# An antibody interface on a response regulator receiver domain

The target was a protein from Spirosoma fluviale that contains a response regulator receiver domain. The site was a mostly helical surface with both greasy and charged side chains, and the binder was an antibody Fv.

Target sequence: MHKYLILHKIYDLVLLSKYIMRNHILFVDDDPFIGFLIQHGLKKKFELTSCTNGLQAIDWFEKGHQPDLIITDLNMPLVTGQALIERIRSSSRGQQIPILVVSANTDNIVRNYCQELGANDFIGKPFSLKELILRINRQLQSTPIA

Starting Fv: VH: QVQLQESGAEVMKPGASVKISCKATGYKIIYRSMEWVKQRPGHGLEWIGEIQPVLRRIYYNEKFKGKATFTADTSSNTAYMQLSSLTSEDSAVYYCARAPASNYYWGQGTTLTVSS VL: DIELTQSPATLSVTPGDSVSLSCRASQSVLDGLHWYQQKSHESPRLLIKYASELESGIPSRFSGSGSGTDFTLSINSVETEDFGMYFCQQVLLAPRTFGGGTKLEIK

Folding the sequences together gives this model.
């Protein structure tokens, strides 16, 4: 009986550890409605850090934090999304972190611009949470799709 | 190989306008921001501003609002800066530079002399 | 605007010496500071990006350190080609202002 109880406690700790080890997403957007949507839509599946501008995001990154994925808008006050992407990609820590850009401007030229900056995927505003989660999961598998 | 080729030296009279060109090769300017920098002896380097052609966004340093105007012609892969109402204080070397990313590229500089 | 103060204004050294150049910002720029070298009649050349990251092709005798408001460019064992002007630039917030420069000259 004691051995089985100890095994149960070990098993419970392992399950809790797996639950706590959710993928960590840095989300950066200055729109409070989008921020609310993301917080309530993603917090069940992901560890989430939210910033309302690129300055907060750079400060968070420079403190040594390592997200599994970054979601950023392009047009933000103080430090823009393109400045954020450039900073992330200029460091060795940031070379491999997937970056998803969200933008109200869906022109193919803007999409190509984001790719040239080093973004991995692009999603147009407005977007559904279902579409966003699908793109997040695709990037977190880290296997390129041809 | 990325290169930024600026237009040649200019000698202008006070009150005139001048348009300095910056032709890029090795990349398409629509995909990168372009910065402009002024250098006068004794005054160091001054950031004039930047243009982001794909986003149609321009930022001017407040000191240069009304003085400098940025444009870009993506078909010729050339950025432009126009300086208006020239004075002797506009006499300087002007650089174009590809905006702050991992690899900076600078033009060779355009010397502008404004004298009567 | 964020002011950058470089010191000293002039630094006279012998080849082989190790030197440090200072750049101080009027407010925190995090690590958003670049270092440039400029030789006579040439365009600026990026040496260090984001306070401490060596630009590709720059010799390893150059290094950068600091964050916030106080930054240092170090040159370990100065070589004859290193003499010239050195500028810092903050790149966190527009306008992306430059420091006044430090002249590195032969003693």
């Amino acid at each position: 009986m004691h051995k089985y109880l100890i095994l149960h406690k070990i098993y419970d700790l392992v399950l809790l550890s797996k639950y706590i080890m959710r993928n960590h997403i840095l989300f950066v957007d200055d729109d409070p409605f989008i921020g609310f949507l993301i917080q309530h839509g993603l917090k069940k599946k992901f560890e989430l850090t939210s910033c309302t501008n690129g300055l907060q995001a750079i400060d968070w990154f420079e403190k040594g934090h390592q997200p599994d994925l970054i979601i950023t808008d392009l047009n933000m006050p103080l430090v823009t999304g393109q400045a954020l992407i450039e900073r992330i990609r200029s460091s060795s820590r940031g070379q491999q972190i997937p970056i998803l850009v969200v933008s109200a401007n869906t022109d193919n030229i803007v999409r190509n611009y984001c790719q040239e900056l080093g973004a991995n995927d692009f999603i147009g505003k407005p977007f559904s949470l279902k579409e966003l989660i699908l793109r997040i999961n695709r990037q977190l598998q880290s296997t390129p799709i041809a | 190989q990325v290169q930024l080729q600026e237009s040649g030296a200019e000698v202008m009279k006070p009150g005139a306008s001048v348009k300095i060109s910056c032709k890029a090769t090795g990349y398409k300017i629509i995909y990168r921001s372009m910065e402009w920098v002024k250098q006068r002896p004794g005054h160091g380097l001054e950031w004039i501003g930047e243009i982001q052609p794909v986003l149609r966004r321009i930022y001017y340093n407040e000191k240069f609002k009304g003085k400098a105007t940025f444009t870009a012609d993506t078909s010729s892969n050339t950025a432009y800066m126009q300086l208006s109402s020239l004075t002797s204080e506009d006499s300087a070397v002007y650089y174009c530079a590809r905006a702050p990313a991992s690899n900076y590229y600078w033009g060779q500089g355009t010397t502008l002399t404004v004298s009567s | 605007d964020i002011e950058l103060t470089q010191s000293p204004a002039t630094l006279s050294v012998t080849p082989g010496d190790s030197v440090s150049l200072s750049c101080r910002a009027s407010q925190s720029v995090l690590d958003g500071l670049h270092w440039y070298q400029q030789k006579s009649h040439e365009s600026p050349r990026l040496l260090i990006k984001y306070a401490s990251e060596l630009e590709s092709g720059i010799p390893s005798r150059f290094s950068g350190s600091g964050s916030g408001t106080d930054f240092t460019l170090s040159i370990n064992s100065v070589e004859t080609e290193d003499f010239g002007m050195y500028f810092c630039q903050q790149v966190l917030l527009a306008p992306r202002t430059f420091g006044g420069g430090t002249k590195l000259e032969i003693k």

Numbering runs sequentially along each chain. Binder residues are labelled heavy or light, and all others belong to the target. Every structure and every change in binding described here was computed, and none was measured.

At the start, the heavy chain lay against the helix carrying Ile109 and Tyr113, while the light chain reached Leu55, Glu62 and Arg87. Each mutant was built on the best design so far, the template, and compared with it.

## The tyrosines and the charged contacts

The first mutant took heavy Tyr31 to Phe and light Tyr50 to Trp, and predicted affinity was essentially unchanged. Heavy Phe31 lay against Asn112, Tyr113 and Glu116 just as the tyrosine had. Light Trp50 still rested on Arg87 and now hydrogen-bonded to Ser90. Both positions seemed to accept another aromatic ring, but the template stayed.

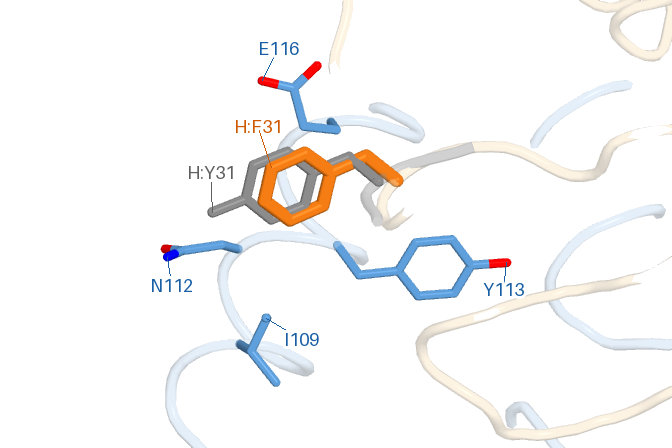
Heavy Tyr31 to Phe near Asn112, Tyr113 and Glu116, with the old side chain gray, the new one orange and target residues blue. Here and below, any dashes link polar atoms that lie close in one sampled model; the text follows the consensus of the predictions, so the two can differ.

Swapping heavy Arg32 to Asn and heavy Arg57 to Leu was predicted to impair binding greatly. The arginines had only grazed the target, the first at Glu116 and Leu117, the second at Thr80 and Gln82. The mutant could not be placed reliably, and such faint contacts did not explain the loss.

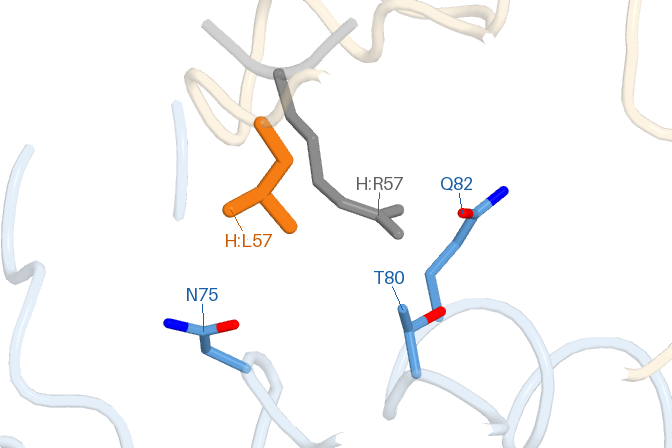
Heavy Arg57 to Leu, with Asn75, Thr80 and Gln82.

Heavy Ala99 to Arg, in CDR-H3, was computed to be favorable. Alanine had made no lasting contact, whereas the long, positive arginine formed a salt bridge with Glu86, the likely source of the gain. Heavy Arg57 also picked up a hydrogen bond to Asn75. This mutant became the template.

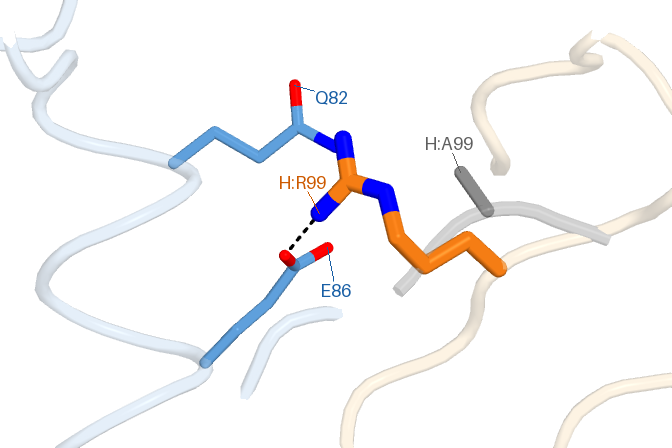
Heavy Ala99 to Arg, with Gln82 and Glu86.

With heavy Arg57 to Asp and light Glu53 to Ile, predicted affinity increased, and both swaps were carried forward. Heavy Asp57 gave up the hydrogen bond to Asn75, and light Ile53 traded a salt bridge with Arg87 for a brush against Ser90 and Ser91. The contacts did not account for the gain, but those polar links were evidently dispensable.

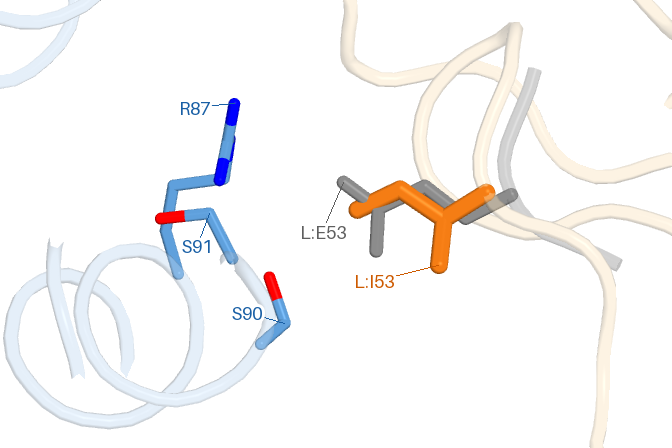
Light Glu53 to Ile, with Arg87, Ser90 and Ser91.

A mutant combining heavy Arg32 to Ala with light Asp31 to Asn was predicted to bind much worse. In the template, heavy Arg32 hydrogen-bonded to the Glu116 backbone. Light Asp31 formed a salt bridge with Arg87 and lay against the like-charged Glu62, held by a backbone hydrogen bond. No dependable structure emerged, but neutral asparagine cannot form a salt bridge, which may have contributed.

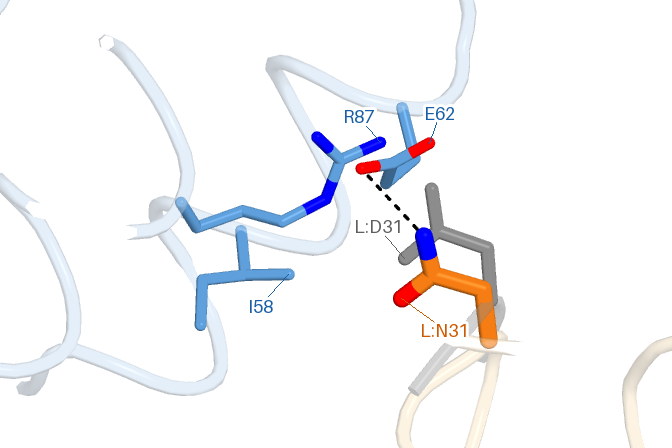
Light Asp31 to Asn, with Ile58, Glu62 and Arg87.

Heavy Tyr31 to Phe, heavy Arg99 to Asp, light Asp31 to Gly and light Ile53 to Leu were together computed to be highly unfavorable. The binding mode became uncertain. The phenylalanine had been tolerated before, and light Ile53 made little contact, so suspicion fell on the charges: the salt bridges to Glu86 and Arg87 both lost their binder partners.

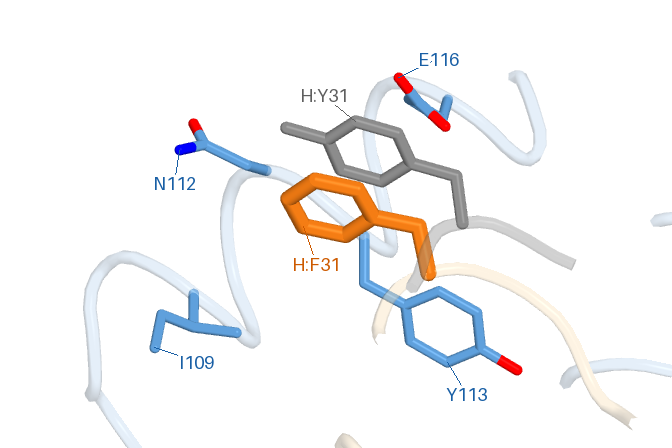
Heavy Tyr31 to Phe, with Ile109, Asn112, Tyr113 and Glu116.

## The packing around Tyr113 and Arg87

Predicted affinity decreased sharply with heavy Val54 to Phe and heavy Leu55 to Ile. These CDR-H2 residues had covered Val110 and Tyr113, with the valine also reaching Ile109. The mutant found no convincing fit. Both replacements were hydrophobic, so shape was the likelier problem, whether the bulky ring or isoleucine's branch near the backbone.

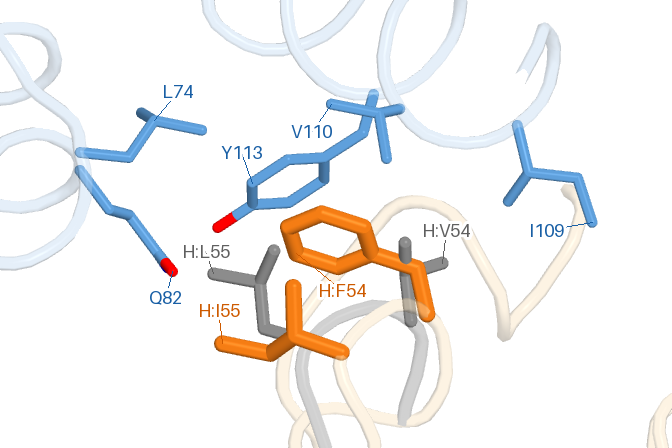
Heavy Val54 to Phe and heavy Leu55 to Ile, with Leu74, Gln82, Ile109, Val110 and Tyr113.

Changing heavy Pro100 to Phe and light Tyr50 to Phe was predicted to impair binding severely. The proline had only skimmed Glu86, while the tyrosine lay on Arg87 and Ser90. With no trustworthy placement, a reshaped CDR-H3 could not be told apart from the loss of the tyrosine hydroxyl as the cause.

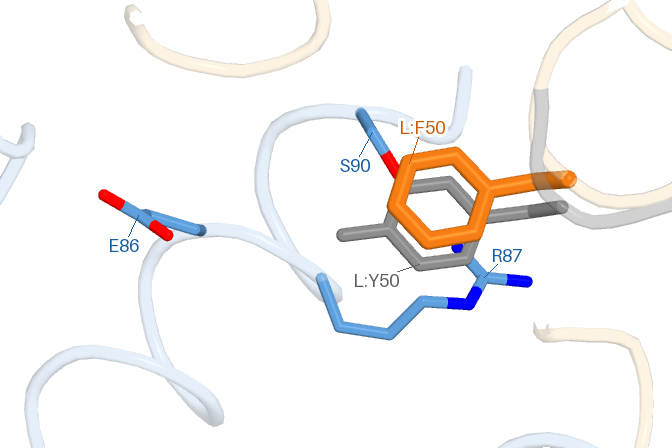
Light Tyr50 to Phe, with Glu86, Arg87 and Ser90.

The next mutant carried heavy Arg32 to Lys, heavy Leu55 to Phe, light Tyr50 to Asn and light Leu93 to Ile, and was predicted to bind far worse. The original residues had met the Glu116 backbone, Val110 and Tyr113, Arg87 and Ser90, and Leu78, respectively. The complex could not be modelled with confidence, and no single swap could be blamed.

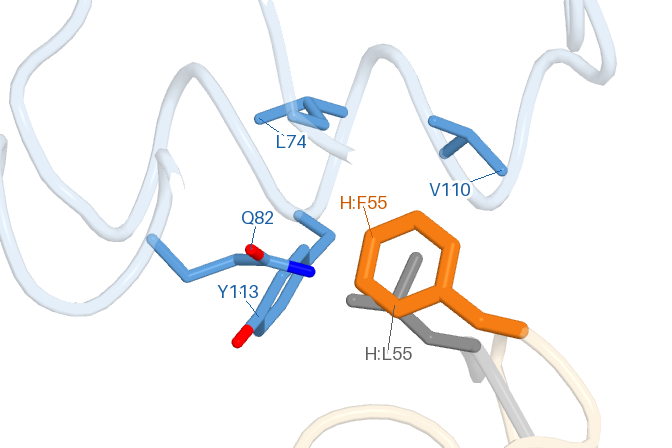
Heavy Leu55 to Phe, with Leu74, Gln82, Val110 and Tyr113.

Heavy Ile30 to Trp, heavy Tyr31 to Ile, heavy Pro100 to Arg and heavy Ala101 to Leu were jointly computed to be very unfavorable. Heavy Ile30 had sat on Ile109, and heavy Tyr31 along the same helix, while the CDR-H3 pair hardly met the target. The mutant's position was unresolved, perhaps because two loops were altered at once.

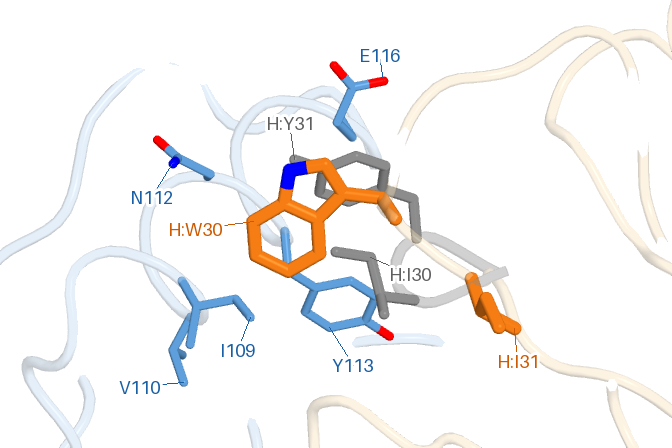
Heavy Tyr31 to Ile and heavy Ile30 to Trp, laid onto the template's pose, with Ile109, Val110, Asn112, Tyr113 and Glu116.

For heavy Tyr31 to His with heavy Leu55 to Asn, predicted affinity decreased steeply. Both original residues had leaned on Tyr113, and the mutant gave no reliable arrangement. Smaller, more polar side chains plausibly covered that aromatic ring and neighboring Val110 poorly.

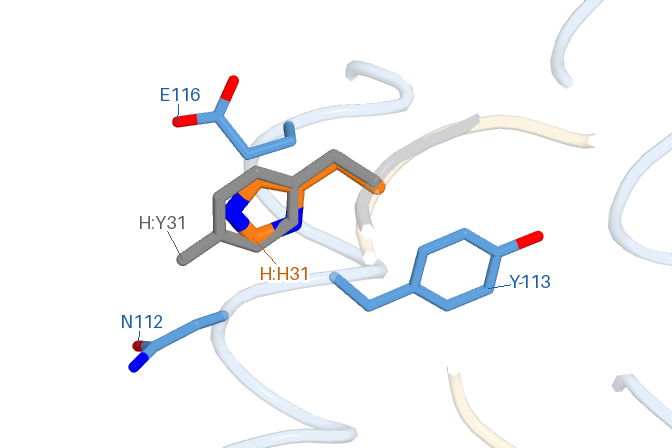
Heavy Tyr31 to His, laid onto the template's pose, with Asn112, Tyr113 and Glu116.

## CDR-L1 and the heavy-chain loops

Heavy Pro53 to Ile together with light Asp31 to Glu was predicted to improve binding, and both swaps entered the template. Heavy position 53 made no steady contact before or after. Light Glu31 repeated the aspartate's interactions with Glu62 and Arg87. Longer reach or a relaxed CDR-H2 might have helped, but the contacts did not show why.

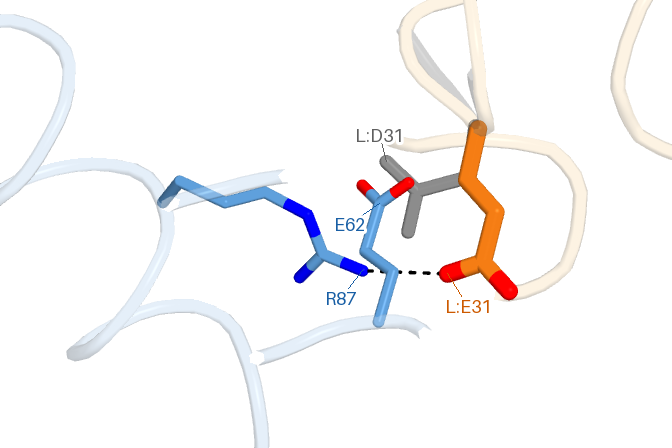
Light Asp31 to Glu, with Glu62 and Arg87.

Swapping heavy Arg32 to Tyr and light Ala94 to Pro left predicted affinity about level. The tyrosine lost the hydrogen bond to the Glu116 backbone and only grazed that residue. Meanwhile light Pro94 reached Leu78, and light Leu30 gained contact with Leu55. Gains may have offset the loss, so heavy Arg32 did not appear essential. Neither swap was kept.

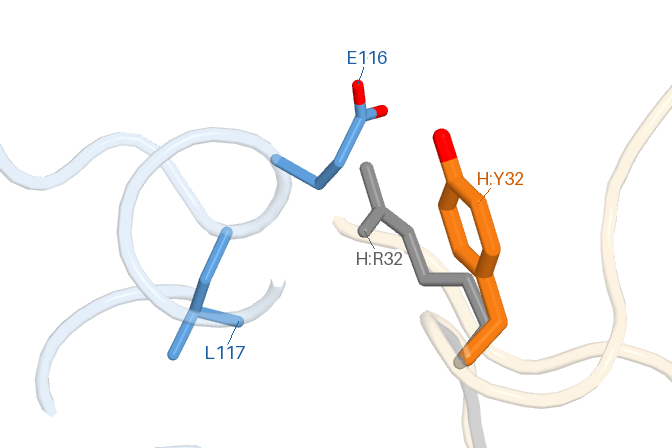
Heavy Arg32 to Tyr, with Glu116 and Leu117.

Heavy Lys28 to Arg with heavy Gln52 to Ile was computed to be roughly neutral. Heavy position 28 stayed clear of the target. The glutamine by then rested on Tyr113, and isoleucine touched Gln82 as well, while heavy Arg32 gained a salt bridge with Glu116. Despite the added contacts, the template stood.

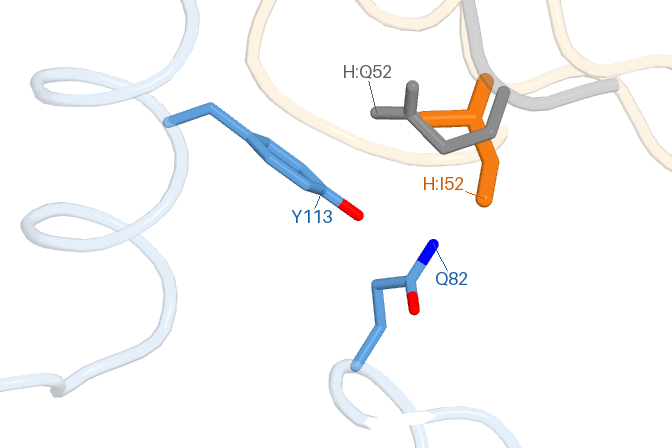
Heavy Gln52 to Ile, with Gln82 and Tyr113.

The mutant with heavy Arg99 to Tyr and light Glu31 to Lys was predicted to bind worse. Heavy Tyr99 lost the salt bridge to Glu86 and found no replacement. Light Lys31 kept the backbone hydrogen bond and packing at Glu62 and removed the like-charge pairing, but lost the bridge to Arg87. Relieving that repulsion apparently did not pay for the broken bridges.

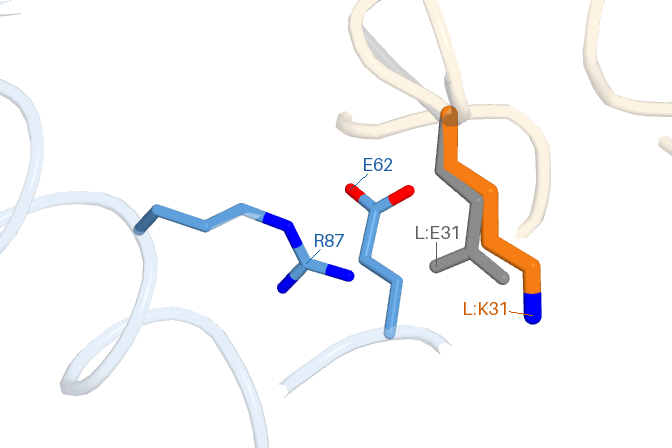
Light Glu31 to Lys, with Glu62 and Arg87.

Heavy Lys28 to Arg and heavy Gln52 to Ile returned alongside heavy Val54 to Ala and heavy Ala101 to Pro, and predicted affinity increased. Heavy Ile52 again met Gln82 and Tyr113, heavy Ala54 kept Ile109 and Tyr113 but released Val110, and heavy Pro101 reached Leu117. Heavy Tyr31 gained contact with Ile109 and a hydrogen bond to Asn112, and light Ile53 settled on Ser91. Hydrogen bonds from heavy Arg32 to Glu116 and heavy Ser33 to Gln82 disappeared. Since the first pair had been neutral, the alanine, the proline or both probably made the difference. All four joined the template.

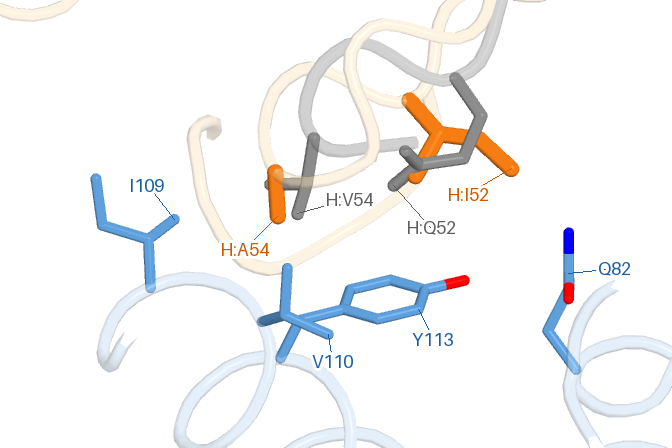
Heavy Val54 to Ala and heavy Gln52 to Ile, with Gln82, Ile109, Val110 and Tyr113.

Light Tyr50 to Ser, on its own, was predicted to impair binding greatly. Serine scarcely reached Arg87 and Ser90, where the ring had lain, and light Leu93 lost Leu78. A broad aromatic face can lie against arginine, and it probably steadied the light chain here, consistent with the earlier tolerance of tryptophan.

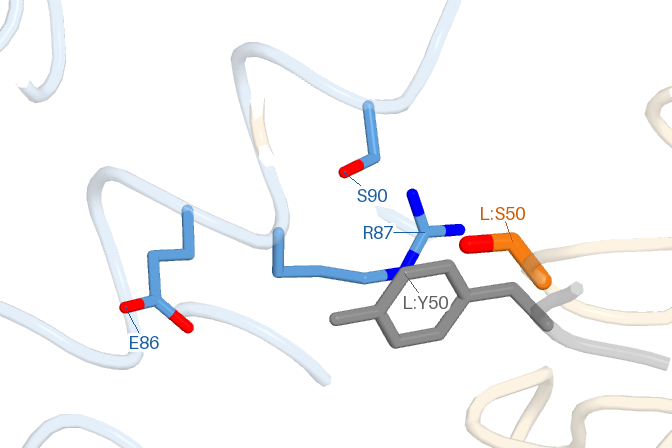
Light Tyr50 to Ser, with Glu86, Arg87 and Ser90.

## The interface as a whole

The best design carried heavy Arg28, Ile52, Ile53, Ala54, Asp57, Arg99 and Pro101, with light Glu31 and Ile53. It was predicted to bind far better than the start, with a confidently modelled interface.

Final Fv: VH: QVQLQESGAEVMKPGASVKISCKATGYRIIYRSMEWVKQRPGHGLEWIGEIIIALRDIYYNEKFKGKATFTADTSSNTAYMQLSSLTSEDSAVYYCARRPPSNYYWGQGTTLTVSS VL: DIELTQSPATLSVTPGDSVSLSCRASQSVLEGLHWYQQKSHESPRLLIKYASILESGIPSRFSGSGSGTDFTLSINSVETEDFGMYFCQQVLLAPRTFGGGTKLEIK

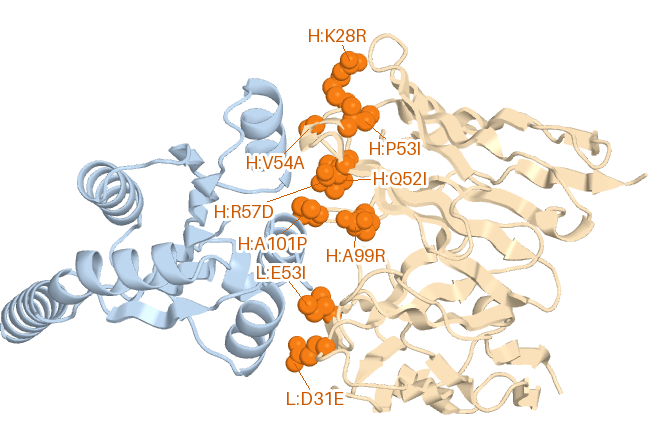
The final complex, with the target pale blue, the binder pale orange and side chains that differ from the start as orange spheres.

The predictions favored an arginine at heavy 99 facing Glu86 and a large aromatic at light 50 against Arg87 and Ser90, the only preferences tested by single swaps. They also pointed to an acidic side chain at light 31 for Arg87, even with Glu62 nearby.

Around Ile109, Val110 and Tyr113, the favored design offered close hydrophobic packing: an aromatic at heavy 31, isoleucines at heavy 30 and 52, a small residue at heavy 54 and leucine at heavy 55. Heavy Pro101 covered Leu117, while light Leu30, Leu92 and Leu93 covered Ile58, Leu55 and Leu78.

The clearest thing to avoid was a small side chain at light 50. On weaker evidence from combined swaps, the predictions also disfavored losing the charge at heavy 99 or light 31, adding bulk at heavy 54, and replacing heavy Leu55 or heavy Pro100.